A histidine on one helix of the target, a BolA family transcriptional regulator from Pseudomonadota, marks a site that also takes in arginines, an isoleucine and nearby strands.

Target sequence: MSDAHLDQIRTALAAGLSPISLEVEDESHRHAGHAHNRARPDGGITHLRVRVVSEAFRGKSRIDRHRLVNGLLAGEIAGGLHALAIDAKAPGE

Starting minibinder, 78 residues: NRKLDAIEFLIKLVEKEMGSEKAVRKLRALGRAVEEEGYDEQYMASSVLNIVLTVAKEEGKDRIADRILEKFLRYLAQ

Predicted structure:
Amino acid sequence: MSDAHLDQIRTALAAGLSPISLEVEDESHRHAGHAHNRARPDGGITHLRVRVVSEAFRGKSRIDRHRLVNGLLAGEIAGGLHALAIDAKAPGE
Amino acid sequence: NRKLDAIEFLIKLVEKEMGSEKAVRKLRALGRAVEEEGYDEQYMASSVLNIVLTVAKEEGKDRIADRILEKFLRYLAQ
């Protein structure tokens, strides 16, 4: 279930950013036991870490890089992904 | 706690300049999660940006959110 969602996330990021490096990690299990961070009823991802290197980030501010990634993951955010760690760099940074 | 101080600084800006009760509630929940789970600064900062940008888009406050987040990021860089 969550592996399929992770693959969808990878595909969206790869298609939108053509990254030279992409690492995506589902961290939902590390946080599921806390009152503010209960697992979703559908078993979907709530906590995600993304490390991505793409020329698409060249010249963009951290806020704009974050907005770009959020836009690519808008469906997942609407579906309950809300804790998203993003490390977004251009090559050579 | 540097991370919790930064979140509280941001909450005050959101209350004063953005006026979003929804963003404040989400940021307070993030502060508790940062404390309980020991989020690193990158994870905390990215989660802040996600919350503020998402709520600001829903409420038509993107320009205000950009200004607030620039202040937050400068605060963190000190």

All structures here are computed, so every binding effect is a prediction rather than a measurement. Mutations are in the binder, and each mutant is made from and compared with the reference, the best design so far.

## Mutant 1

Problem: Is Tyr39→Glu with Tyr43→Leu predicted to bind more strongly, more weakly or about the same?

Solution: About the same. Loop residue 39 loses its hydrogen bond to target His47, and Leu43 in helix 3 keeps only target Ala85 of the tyrosine's partners. The contacts don't explain why these losses are tolerated.

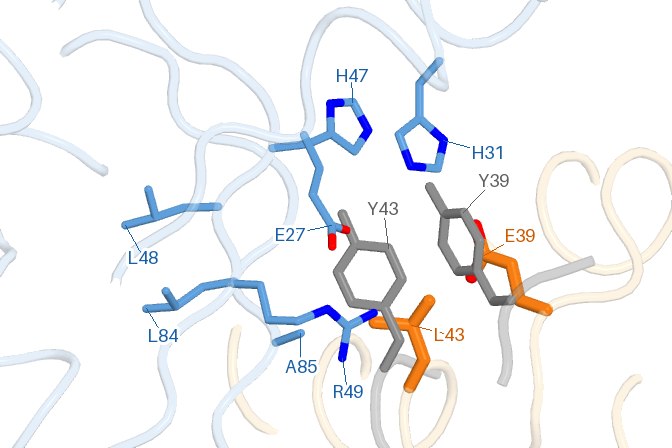
Tyr39→Glu and Tyr43→Leu near target His31, His47 and Ala85, with old side chains gray, new ones orange and target residues blue. Each close-up shows one of several predicted models, with close polar atoms joined by dashes; the discussion ignores those that don't recur across predictions.

## Mutant 2

Problem: True or false: Asn50→Thr strengthens predicted binding.

Solution: True, and this becomes the reference. Like asparagine, the helix 3 threonine hydrogen-bonds to target His66 and Asn70, but it also rests against target Asn70 and Ile77. Its methyl group probably adds packing while its hydroxyl serves the polar neighbours.

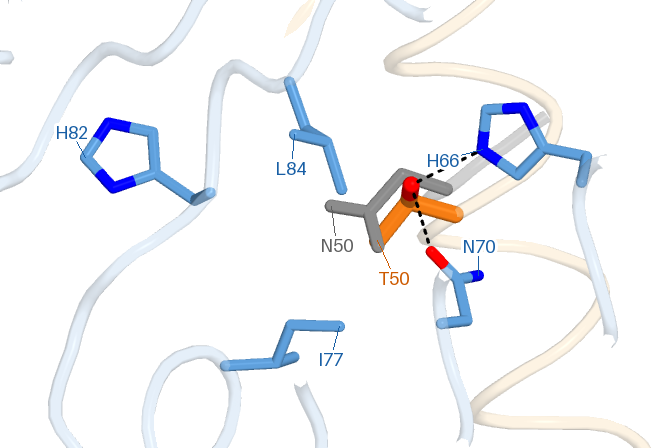
Asn50→Thr with target His66, Asn70 and Ile77.

## Mutant 3

Problem: What verdict would you give Glu37→Gln with Leu53→Trp?

Solution: Unfavourable; predicted binding goes down. In helix 2, residue 37 trades a hydrogen bond with target His47 for one with target Asn37. In helix 3, the bulkier Trp53 reaches no new partners. Either mutation could be responsible.

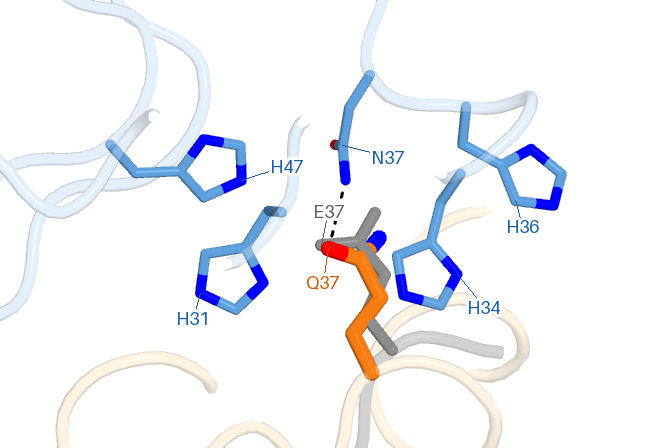
Glu37→Gln with target His31, His34, Asn37 and His47.

## Mutant 4

Problem: Is modelled binding preserved with Glu70→Phe?

Solution: Yes, essentially. Both side chains at this helix 4 position only graze target Ile63, so the ring probably has little surface to bury.

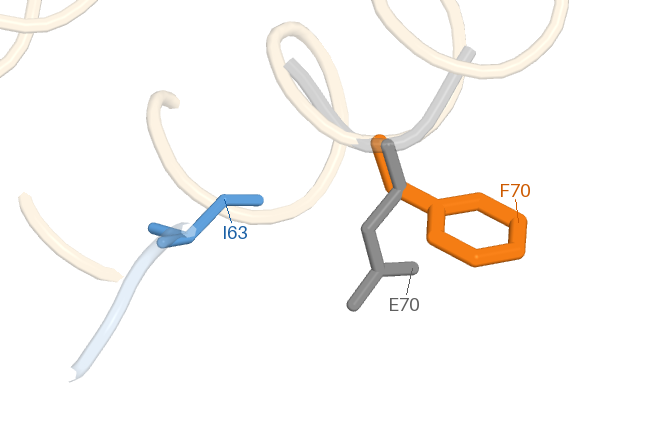
Glu70→Phe beside target Ile63.

## Mutant 5

Problem: Sort Tyr43→Glu with Leu53→Asp by predicted binding: stronger, weaker or no change.

Solution: No change. Glu43 forms a salt bridge with target Arg49, and Asp53 with target Arg67. Both give up packing, however, and Glu43 approaches the like charge of target Glu27. The gains and losses may cancel.

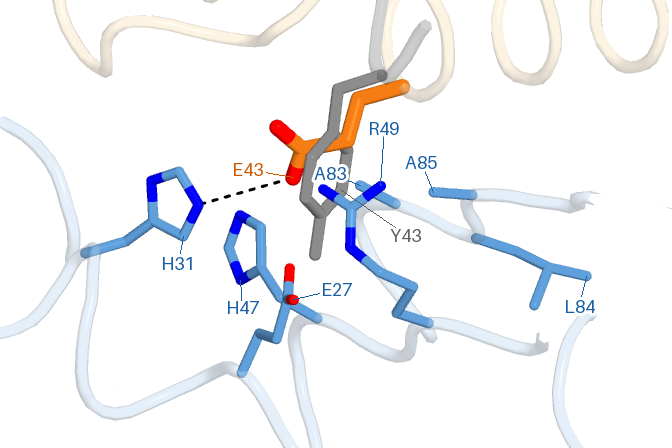
Tyr43→Glu with target Glu27, His31 and Arg49.

## Mutant 6

Problem: True or false: Gln42→His with Thr50→Val strengthens binding.

Solution: False; computed binding gets weaker. Valine resembles threonine in shape but has no hydroxyl, and the hydrogen bonds to target His66 and Asn70 disappear. Residue 42, in helix 3, moves its hydrogen bond from target Arg49 to the backbone of target Ile86, and binder Asp40 loses its salt bridge to that arginine. Neither mutation can be blamed alone.

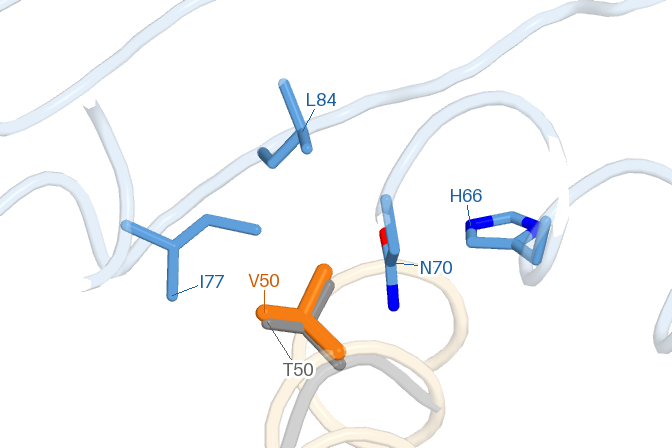
Thr50→Val with target His66, Asn70, Ile77 and Leu84.

## Mutant 7

Problem: What is your verdict on Arg32→Gln?

Solution: Neutral; predicted binding is flat. The helix 2 arginine merely brushes target His36 and glutamine finds no lasting partner, suggesting a peripheral position.

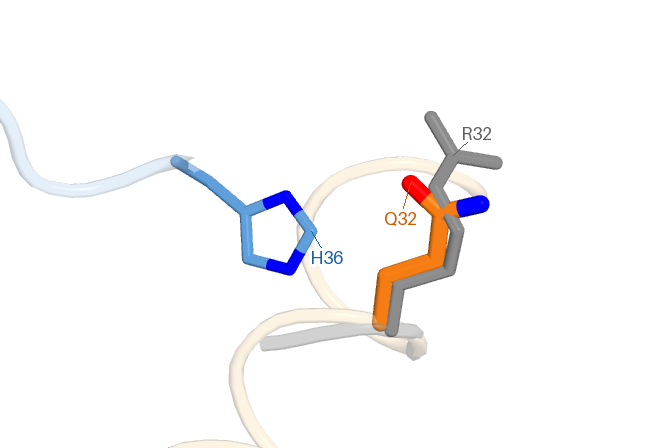
Arg32→Gln near target His36.

## Mutant 8

Problem: Is binding preserved with Gln42→Lys and Leu49→Gln?

Solution: No, it is predicted to drop. Lys42 exchanges a hydrogen bond to target Arg49 for a salt bridge with target Asp87. Gln49, in helix 3, still lies against target His66. A polar amide may suit that spot less well than leucine, though the pair doesn't isolate this.

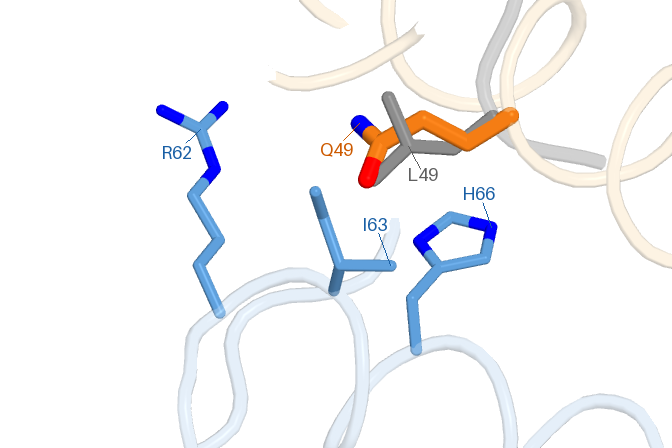
Leu49→Gln with target Arg62, Ile63 and His66.

## Mutant 9

Problem: Where does Leu69→Glu belong: stronger binder, weaker binder or no change?

Solution: It is predicted to be a far weaker binder. The helix 4 leucine sits against target Ile63, and with glutamate the binder cannot be placed reliably. A charge pressed against this hydrophobic side chain is the likely cause.

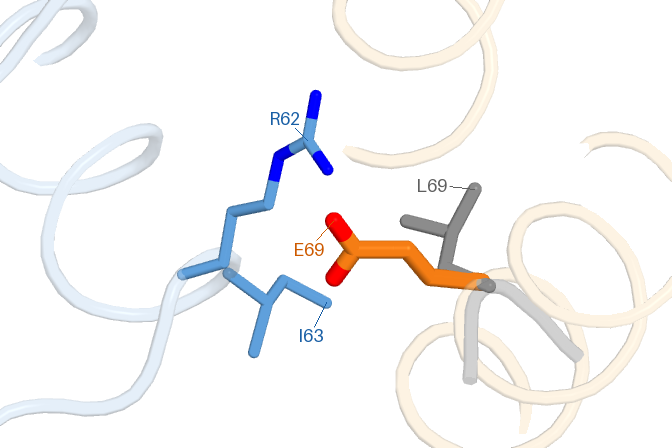
Leu69→Glu with target Arg62 and Ile63.

## Mutant 10

Problem: True or false: Gln42→Tyr strengthens binding.

Solution: False; modelled binding is essentially unchanged. Tyrosine meets target Arg62, Ile86 and Asp87 and hydrogen-bonds to that isoleucine's backbone. Losing the bond to target Arg49 may offset these additions.

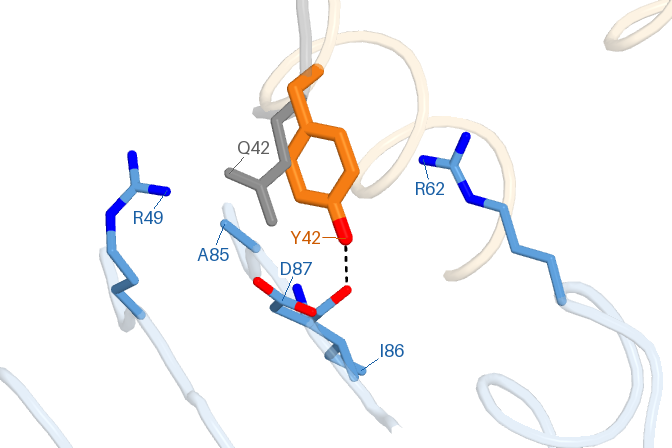
Gln42→Tyr with target Arg49, Arg62, Ile86 and Asp87.

## Mutant 11

Problem: How would you judge Tyr43→Met?

Solution: Favourable; predicted binding goes up, and Met43 joins Thr50 in the reference. Methionine gives up contacts with target His47, Leu48 and Arg49 but stays on target Ala83 and Ala85, while binder Ser47 gains a hydrogen bond to the backbone of target Leu84. A flexible, unbranched side chain may let helix 3 settle better against this strand.

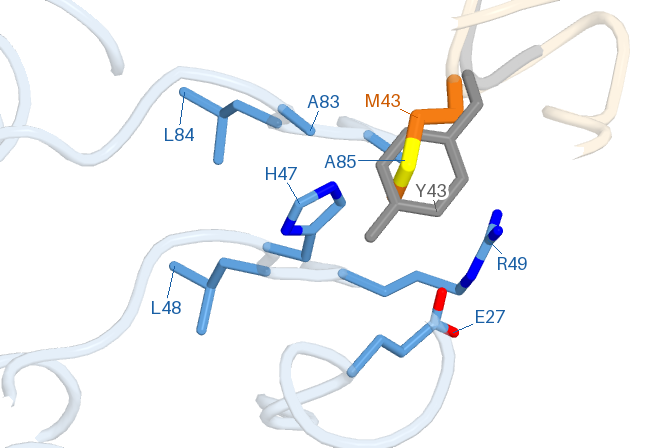
Tyr43→Met with target Arg49, Ala83, Leu84 and Ala85.

## Mutant 12

Problem: Does Asp66→Gly preserve computed binding?

Solution: Yes, it stays about level. This helix 4 position loses its salt bridge with target Arg67, which suggests that the bridge contributes little.

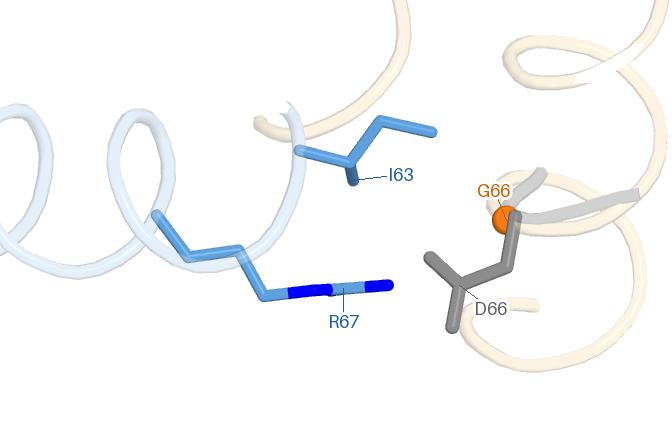
Asp66→Gly with target Ile63 and Arg67.

## Mutant 13

Problem: Sort Glu37→Ser with Tyr39→Leu by expected binding: stronger, weaker or no change.

Solution: Weaker. Both old side chains touch target His31 and hydrogen-bond to target His47. Ser37 bonds to target Asn37 instead, and Leu39 hardly reaches either histidine. Since Tyr39 is replaced without net cost in mutant 1, losing Glu37 may matter more, but neither mutation is tested alone.

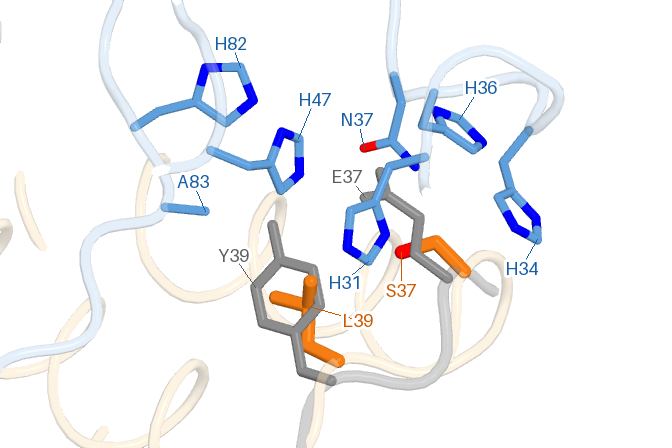
Glu37→Ser and Tyr39→Leu with target His31, His34 and His47.

## Mutant 14

Problem: True or false: Thr50→Ile with Asp66→Trp strengthens binding.

Solution: False; predicted binding gets far weaker. Ile50 loses the hydrogen bonds to target His66 and Asn70, and binder Ser47 loses its bond to target Leu84. Trp66 replaces a salt bridge with packing against target Ile63, Asp64 and Arg67. That bridge looks dispensable in mutant 12, so suspicion falls on the missing hydroxyl or the added bulk.

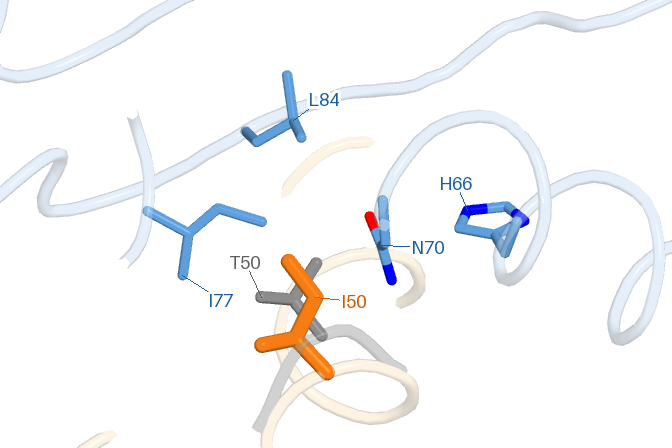
Thr50→Ile with target His66, Asn70 and Leu84.

## Mutant 15

Problem: What verdict would you give Ser46→Asp with Leu49→Met?

Solution: Favourable; modelled binding rises, and both mutations enter the reference. Asp46, in helix 3, keeps serine's hydrogen bonds and adds a salt bridge with target Arg62. Met49 stays on target His66 and extends to target Ile63. Either or both may supply the gain, which comes despite binder Tyr39 leaving target His31 and His47.

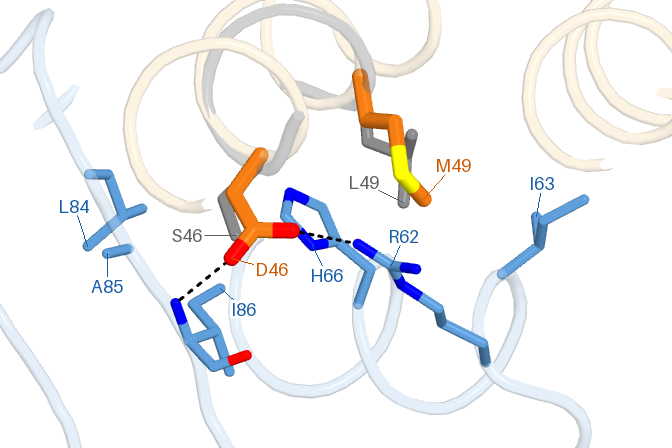
Ser46→Asp and Leu49→Met with target Arg62, Ile63 and His66.

## Mutant 16

Problem: Is binding preserved with Glu37→His and Asp46→Gln?

Solution: No, it is predicted to fall sharply. His37 keeps contact with target His31 but loses target His34 and His47, while Gln46 cannot form the salt bridge with target Arg62. Removing both acids probably weakens two separate patches, in unknown shares.

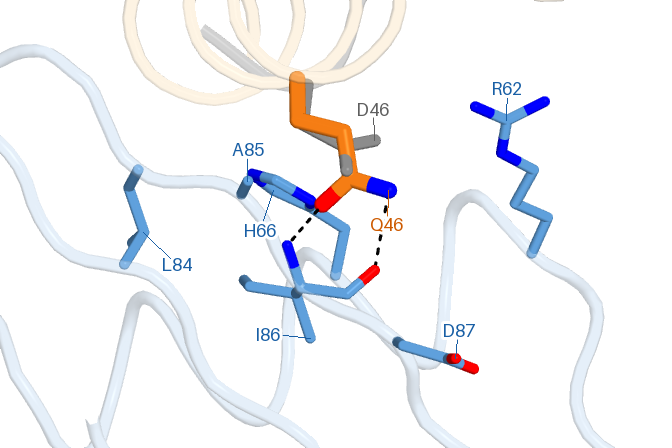
Asp46→Gln with target Arg62, His66 and Ile86.

## Mutant 17

Problem: Is Met49→Asn predicted to give stronger binding, weaker binding or no change?

Solution: Weaker binding. Asparagine still touches target His66 but no longer reaches target Ile63. It is probably too short and polar, consistent with the glutamine in mutant 8.

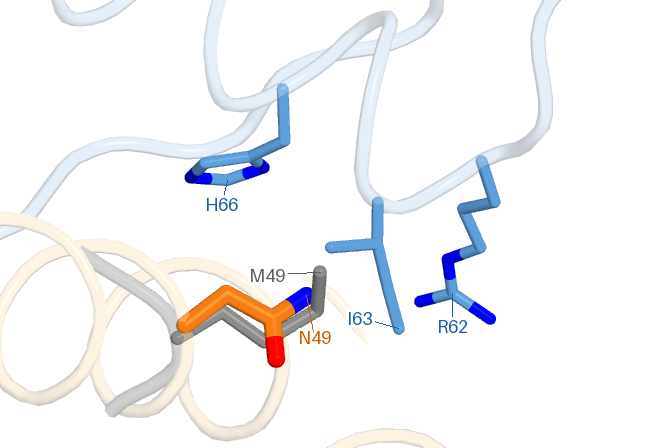
Met49→Asn with target Arg62, Ile63 and His66.

## What the target wants

The best design is mutant 15, which carries Tyr43→Met, Ser46→Asp, Leu49→Met and Asn50→Thr. It is predicted to bind far better than the start, with a confidently modelled interface.

Final sequence: NRKLDAIEFLIKLVEKEMGSEKAVRKLRALGRAVEEEGYDEQMMADSVMTIVLTVAKEEGKDRIADRILEKFLRYLAQ

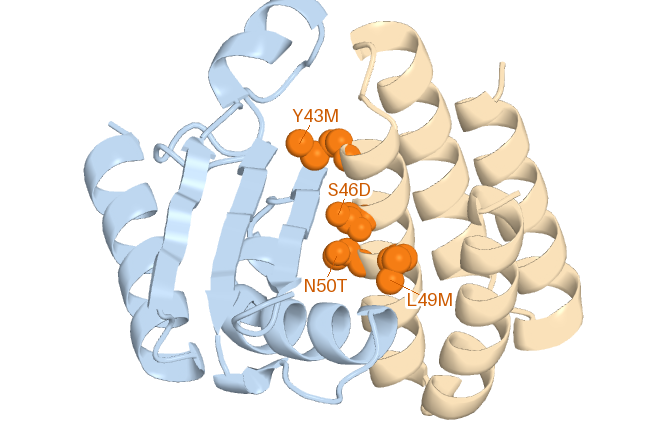
The final complex, with the target pale blue, the binder pale orange and side chains that differ from the start as orange spheres.

The predictions favor an interface carried by binder helix 3. They prefer methionine at 43 over target Ala83 and Ala85, and threonine at 50, hydrogen-bonding to target His66 and Asn70 while touching target Ile77. They also favor, as a pair, aspartate at 46 facing target Arg62 and methionine at 49 spanning target Ile63 and His66. On the flanks, they support keeping binder Leu69 against target Ile63 and, less certainly, binder Glu37 among the target's histidines.

The clearest things to avoid in the binder are an acid at 69 and a polar amide at 49. Paired mutations also argue against losing the hydroxyl at 50 or the acids at 37 and 46. The single mutations at 32, 42, 66 and 70 leave predicted binding about level, so those positions appear to allow more freedom.